A glutamate in one of the target's loops draws the attention of the starting nanobody, which surrounds it with arginines, a valine and a tyrosine. The target is a pentapeptide repeat-containing protein from an unclassified Nostoc, possibly just one domain of it.

Target sequence: MRGVDLCNINLEGSILIIDLSGAILRKANLRNTLWGDHCSCQEADFSGSDFTGINNESSCVFLRCNFSNTIWNQADLWQSTFEDCDLTDVNFDNADFSEVKLYG

Starting nanobody: QVQLQESGGGLVQAGGSLRLTCALSERNDNLVAEGWFRQPPGKEREFVASLRMRNGRTHYTDSVKGRFTISRDNAENTLYLQMNSLKTEDTAVYYCAAAIRVDEEYRRYEEYWGQGTQVTVSS

Computed backbone of the complex, before any changes:
Amino acid sequence: MRGVDLCNINLEGSILIIDLSGAILRKANLRNTLWGDHCSCQEADFSGSDFTGINNESSCVFLRCNFSNTIWNQADLWQSTFEDCDLTDVNFDNADFSEVKLYG
Amino acid sequence: QVQLQESGGGLVQAGGSLRLTCALSERNDNLVAEGWFRQPPGKEREFVASLRMRNGRTHYTDSVKGRFTISRDNAENTLYLQMNSLKTEDTAVYYCAAAIRVDEEYRRYEEYWGQGTQVTVSS
Repeated sequence: MRGVDLCNINLEGSILIIDLSGAILRKANLRNTLWGDHCSCQEADFSGSDFTGINNESSCVFLRCNFSNTIWNQADLWQSTFEDCDLTDVNFDNADFSEVKLYG
Repeated sequence: QVQLQESGGGLVQAGGSLRLTCALSERNDNLVAEGWFRQPPGKEREFVASLRMRNGRTHYTDSVKGRFTISRDNAENTLYLQMNSLKTEDTAVYYCAAAIRVDEEYRRYEEYWGQGTQVTVSS
């Protein structure tokens, strides 16, 4: 999916098991999506996207992704890692970040 | 192979209620989630509600929150959508769907869909 322009896409309720590394998903509707076990994503641009209700099977890894201005209400990202990500103006209200690791 | 069959659709006046039923043909220990989607006339299919099997967590699109309830009867292997306070914009073909893990080592999932049931809400 590297370089694919998916801005403003509505993926609400989808099962996201594909590698979105390098994808451009600005202002996307990612509400209530289920991310597969051991999902991994590098260098994707999610800025302005809505992750409300996102959940995963387990252990997602996000490396150098842009999450600026994103919404994570009621997110459940069990055992996930965010490394070197842009988290500027992120809203984590009511998120469950049990065992989530934030680096950089 | 899992087959899904929806029922319970029909014609109802605005403000009324309907209960949709989705029977799954077989139990599957790898069932991850179930859900309801709908396709309004002339529009793309859109998410309505989902239920996560592992922890029972439910999710709803904003336009149905407080009016629709997704639930499951495990003994009957049946998914429900209780639709209250129906509005004309709820008119659509409603589909049930199931997500099943088919390969744990490679984390592959397959989606199974019913054929749809028509819901028509008149004013």

That glutamate is Glu57. The target's neighbouring loops offer more acids (Asp37, Asp76), asparagines (Asn32, Asn55) and hydrophobic side chains (Ile15, Ile17, Leu34). All structures and binding effects here come from computer prediction, not laboratory testing. Numbering runs sequentially along each chain, with no antibody scheme. Mutations are always in the binder, and each trial is compared with the parent sequence, the best design so far.

## Trial 1

What does E104D+E111R do in CDR3?

It is predicted to impair binding. In the parent, binder Glu104 has no steady contact and Glu111 rests on the target's Ile15. The variant cannot be placed reliably, so neither the shortened acid nor the charge reversal can be singled out.

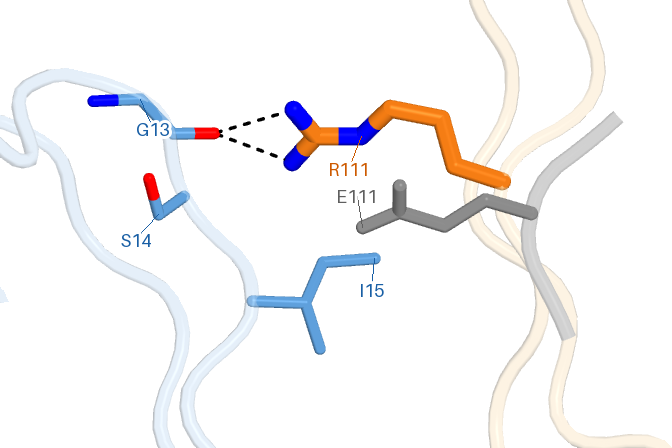
E111R beside target Gly13, Ser14 and Ile15, with the old side chain gray, the new one orange and target residues blue. In every panel, a dashed line is a polar contact in that particular model; only those that persist from model to model count as bonds in the text.

## Trial 2

How does H59L+V102T fare?

The pair is predicted to improve binding and becomes the parent sequence. In CDR2, His59 lay against the target's Asn32 and Gly53 and hydrogen-bonded to the Gly53 backbone; leucine keeps only the Asn32 packing. Position 102 in CDR3 makes no lasting contact either way. Binder Arg107 and Tyr109 also lose contacts, so the gain is unexplained.

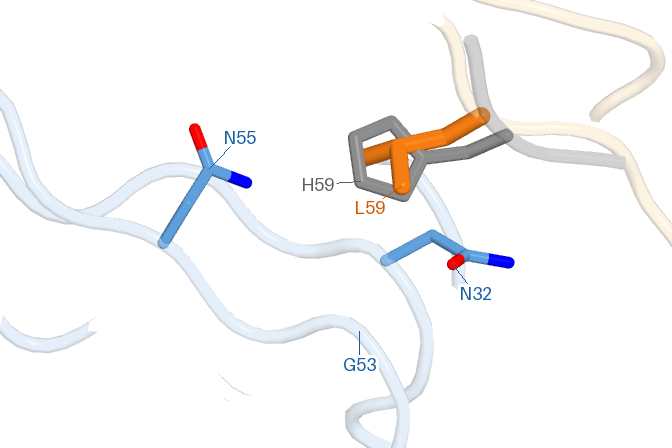
H59L near target Asn32, Gly53 and Asn55.

## Trial 3

What follows from R54I+A99L?

These mutations are predicted to impair binding severely. Arg54 in CDR2 was hydrogen-bonded to the backbone of target Glu57, and Ala99 in CDR3 sat against target Ile15 in the starting design. No dependable pose remains. Leucine may crowd a spot sized for alanine, though it is not tested alone.

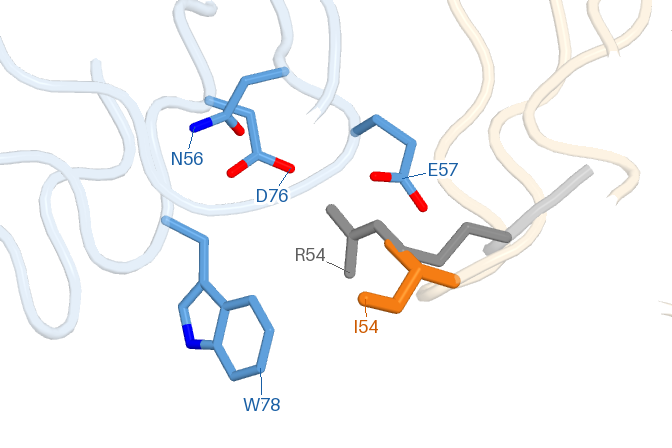
R54I with target Asn56, Glu57, Asp76 and Trp78.

## Trial 4

What happens with R54G?

It is predicted to leave binding about the same, and the parent stays. Glycine gives up the bond to the target's Glu57 backbone, while binder Arg52 gains packing on target Leu34. Arg54 thus seems dispensable here, which points to Leu99, or to isoleucine itself, as the previous trial's problem.

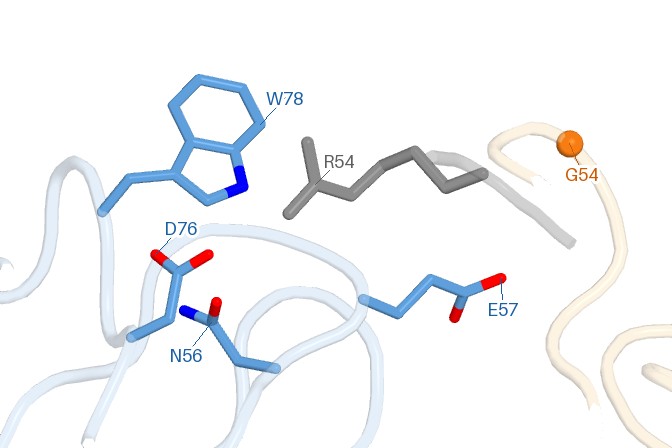
R54G with target Asn56, Glu57, Asp76 and Trp78.

## Trial 5

How does Y109F, which removes a hydroxyl from CDR3, affect the complex?

This small change is predicted to impair binding greatly. Tyr109 packed against the target's Ile18 and Gly36 and hydrogen-bonded to its Asp37 backbone. With phenylalanine, no convincing arrangement emerges. Perhaps a rigid ring suits this partly polar spot only when it carries a polar tip.

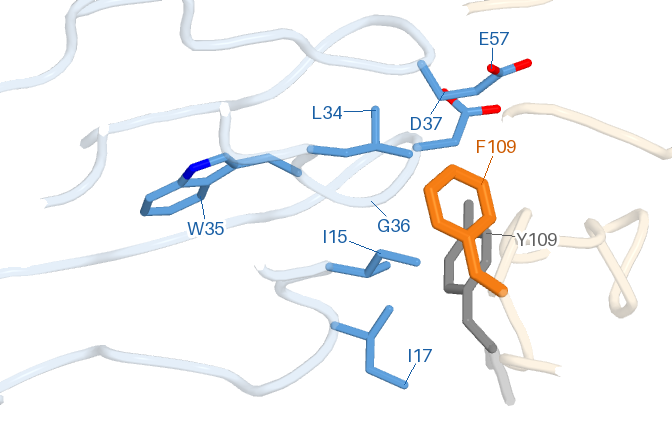
Y109F among target Ile15, Ile17, Leu34, Gly36, Asp37 and Glu57.

## Trial 6

What does E111R do alone?

It is predicted to impair binding and is dropped. Glu111 only grazed the target's Ile15, whereas arginine packs against it and hydrogen-bonds to the target's Gly13 backbone. The added contacts do not explain the loss, but this mutation may account for trial 1.

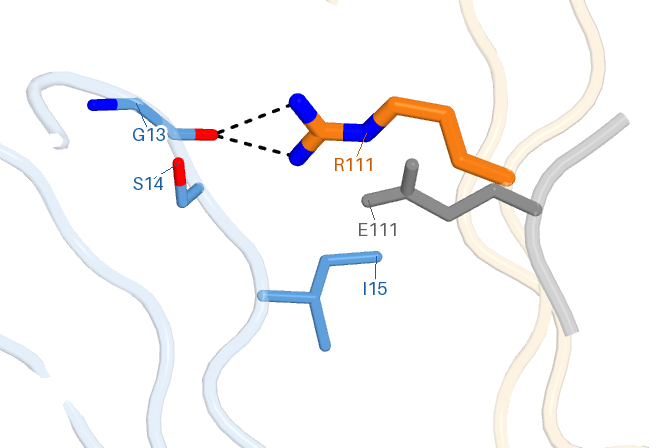
E111R beside target Gly13, Ser14 and Ile15.

## Trial 7

Where does R54Y+R57Y+L59Q+R107H lead?

Predicted binding is essentially unchanged, so the parent is retained. Neither new CDR2 tyrosine holds the target, forfeiting Arg54's bond to the Glu57 backbone and Arg57's links to Gln74 and Asp76. However, Gln59 hydrogen-bonds to target Asn32 and Gly53, and His107 in CDR3 to target Asp37 and His38. Gains and losses may cancel.

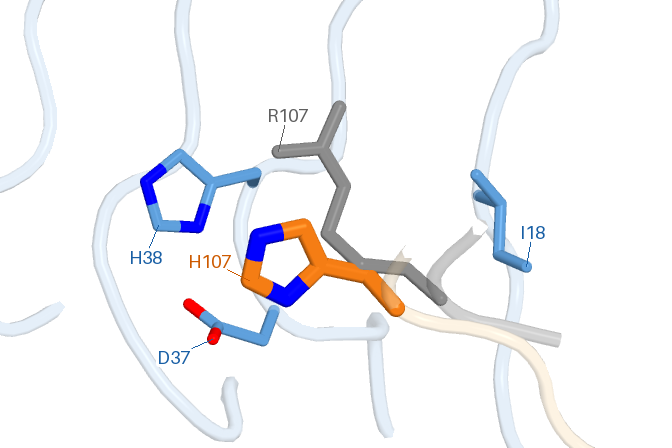
R107H near target Ile18, Asp37 and His38.

## Trial 8

What is the effect of R52L in CDR2?

Leucine is predicted to improve binding, and this variant becomes the parent. Arg52 hydrogen-bonded to the target's Asn55 and Asn56 backbone and formed a salt bridge with its Asp76. Leu52 instead nestles against target Leu34 and Asn55, and binder Tyr109 gains a hydrogen bond to target Glu57. Covering Leu34 with a nonpolar group may be worth more than polar bonds that compete with water.

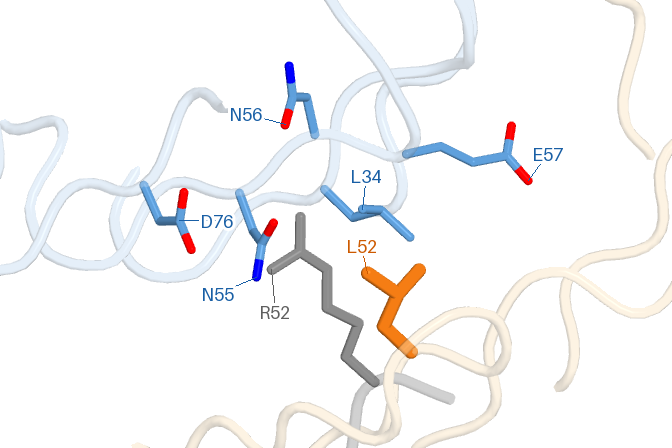
R52L with target Leu34, Asn55, Asn56, Glu57 and Asp76.

## Trial 9

How does R57L+E111W perform?

The combination is predicted to impair binding sharply. Binder Arg57 lay on the target's Asn55, hydrogen-bonded to its Gln74 backbone and paired with its Asp76, while binder Glu111 brushed Ile15. The variant has no trustworthy pose, leaving the lost charges and the added bulk as possible causes.

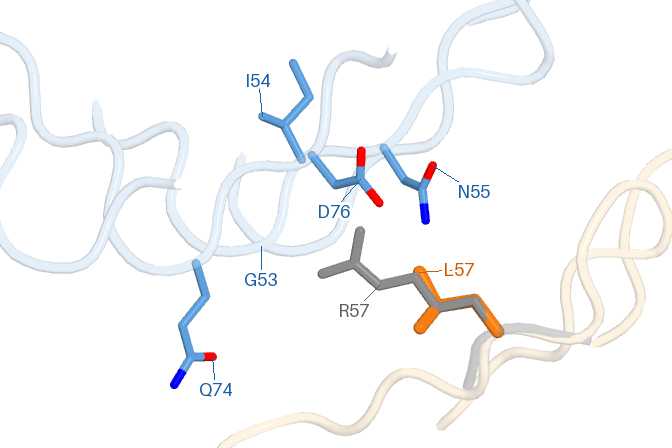
R57L, with the variant laid onto the earlier design's pose, near target Gly53, Asn55, Gln74 and Asp76.

## Trial 10

What comes of R57I+L59H+E104S+E111R?

Together they are predicted to impair binding markedly. Ile57 merely skims the target's Asp76, losing the salt bridge, although His59 adds hydrogen bonds to target Asn32, Gly53 and Asn55. Ser104 has no steady partner, and Arg111 hardly reaches target Ile15. Arg111 is a suspect after trial 6, but the blame cannot be assigned.

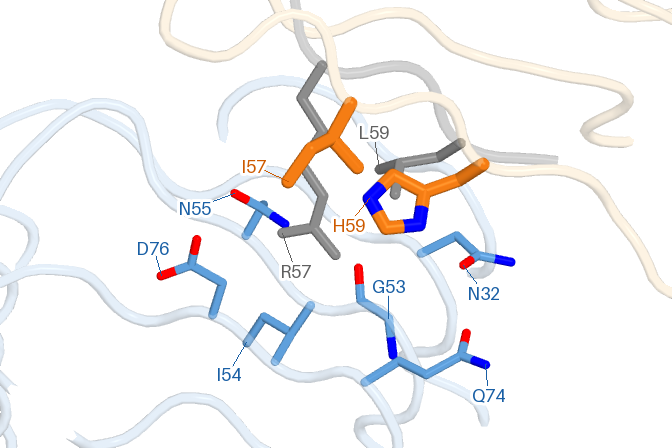
L59H and R57I near target Asn32, Gly53, Asn55, Gln74 and Asp76.

## Trial 11

What does L52F change?

Little difference in binding is predicted, and leucine stays. Phenylalanine keeps the packing on target Leu34 but not on Asn55. Hydrophobic bulk seems to matter more here than exact shape.

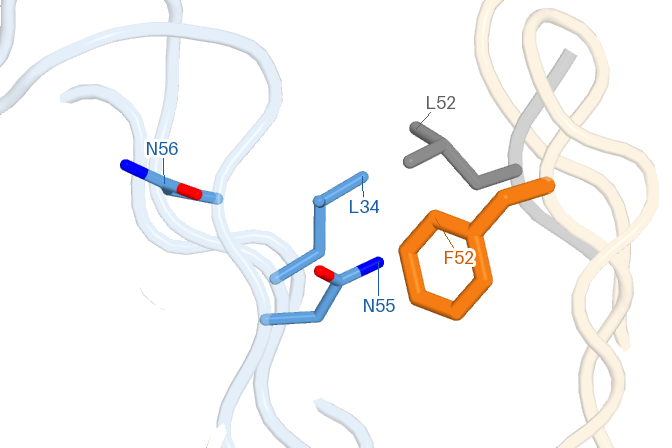
L52F with target Leu34, Asn55 and Asn56.

## Trial 12

What about L52S+R57M+R107K+Y109L?

This set is predicted to impair binding heavily. It replaces four residues that touch the target: Leu52 at Leu34, Arg57 at Asp76, Arg107 at the Asp37 backbone, and Tyr109 at Ile17 and Glu57. The complex cannot be modelled with confidence, so the individual effects are unknown.

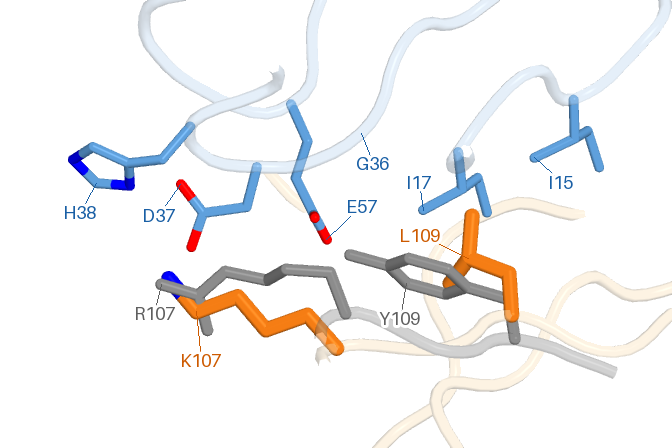
Y109L and R107K, with the variant laid onto the earlier design's pose, near target Ile17, Asp37, His38 and Glu57.

## Trial 13

How does CDR2 respond to L52V+R54E?

The pair is predicted to impair binding substantially. Leu52 covered the target's Leu34 and Asn55, and Arg54 leaned on its Glu57; no reliable pose survives. Valine may be too short, and a new glutamate may be repelled by Glu57, but neither idea is tested separately.

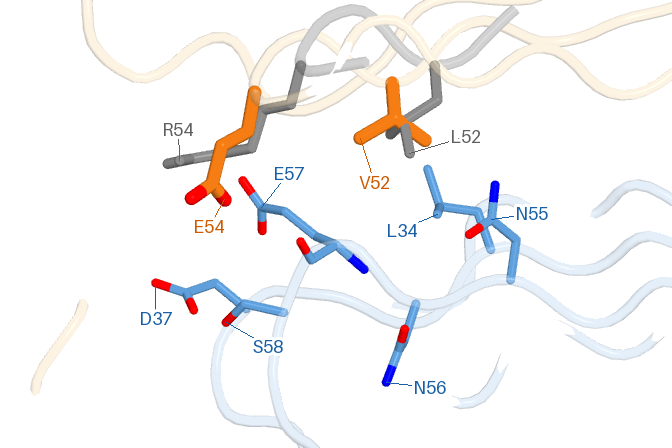
R54E and L52V near target Leu34, Asp37, Asn55 and Glu57.

## Trial 14

What results from Y109G?

Removing the side chain is predicted to impair binding. Tyrosine's hydrogen bond to target Glu57 disappears, and its packing on Ile17 fades to a faint touch, probably leaving that hydrophobic surface uncovered. The loss is smaller than with phenylalanine in an earlier parent, so size alone does not explain this position.

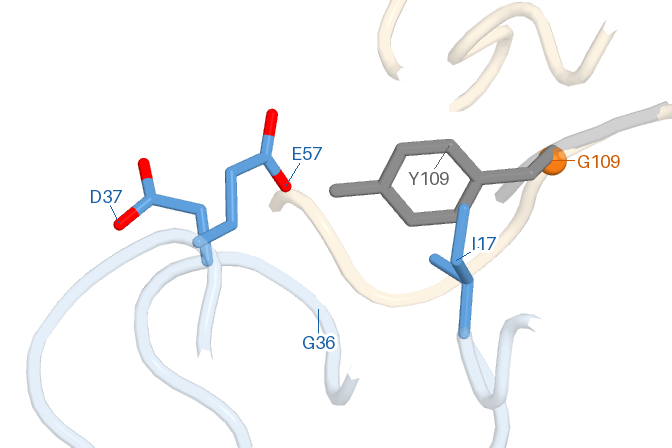
Y109G near target Ile17, Gly36, Asp37 and Glu57.

## Trial 15

What does R57I do by itself?

It is predicted to have little effect on binding and is not adopted. Isoleucine loses the bonds to target Gln74 and Asp76 and only brushes Asn55. That salt bridge therefore appears optional, and its loss alone is unlikely to explain trials 9 and 10.

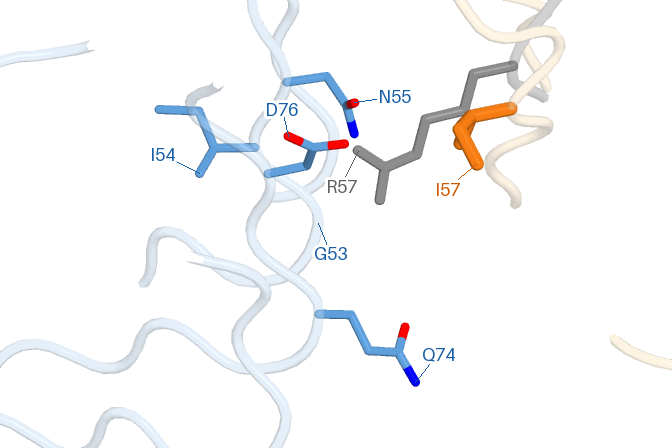
R57I near target Gly53, Asn55, Gln74 and Asp76.

## Trial 16

How does N28T+R57L+Y109M+E111W turn out?

The four are predicted to improve binding and are kept. Met109 gives up tyrosine's bond to target Glu57 but spreads across Ile15, Ile17 and Leu34. Trp111 packs on target Ile15 and hydrogen-bonds to the Gly13 backbone. Leu57 rests on target Asp76, whose salt bridge passes to binder Arg54, while Thr28 in CDR1 makes no steady contact. Binder Leu52 and Ala99 lose their packing on Leu34 and Ile15, respectively.

R57L+E111W is also the pair in trial 9, so its effect depends on the other mutations. Flexible methionine may make room for tryptophan, though no variant isolates this.

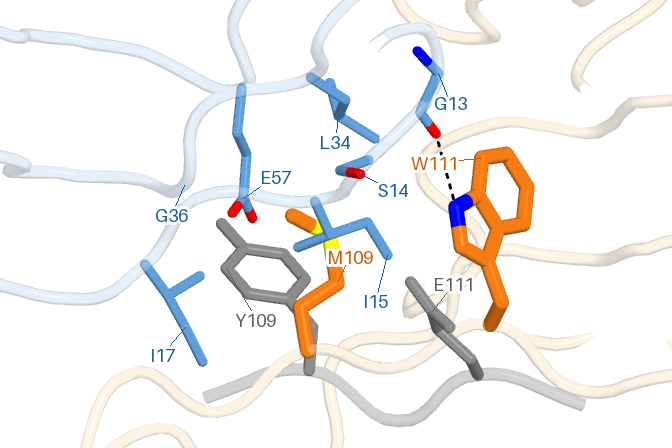
Y109M and E111W, with the old binder laid onto the new pose, near target Gly13, Ile15, Ile17, Leu34 and Glu57.

## What the target wants

The best design comes from trial 16 and carries N28T+R52L+R57L+H59L+V102T+Y109M+E111W. It is predicted to bind far better than the start, with moderate confidence in the modelled interface.

Final sequence: QVQLQESGGGLVQAGGSLRLTCALSERTDNLVAEGWFRQPPGKEREFVASLLMRNGLTLYTDSVKGRFTISRDNAENTLYLQMNSLKTEDTAVYYCAAAIRTDEEYRRMEWYWGQGTQVTVSS

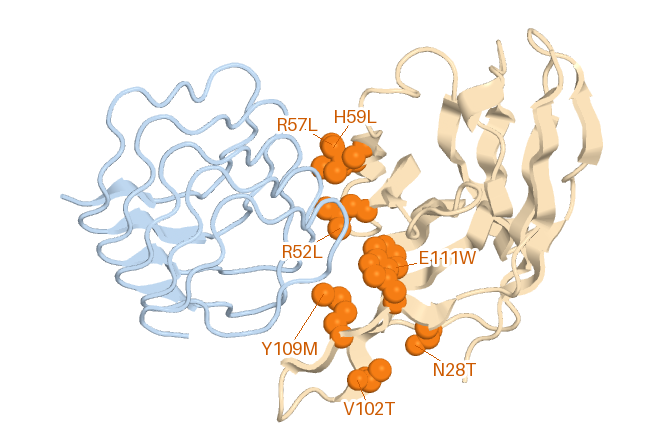
The whole final complex, with the target pale blue, the binder pale orange and side chains that differ from the start as orange spheres.

The predictions favor hydrophobic cover for the target's Ile15, Ile17 and Leu34, supplied by binder Met109 and Trp111 as a pair, with Val32 alongside. They also favor leucine or phenylalanine over arginine at binder position 52. Binder Leu59 and framework Phe47 lie against the target's Asn32.

Around this patch, the best model matches charges: binder Arg54, Arg101 and Arg107 meet target Asp76, Glu57 and Asp37, and binder Asp62 meets target Arg31. Not every such pairing seems necessary, and binder position 57 tolerates a nonpolar residue.

The predictions disfavor Arg111 and either phenylalanine or glycine at 109 in the binder. On the weaker evidence of combined mutations, they also discourage a small residue at 52, an acid at 54, leucine at 99, and the Leu57 and Trp111 pair while Tyr109 remains.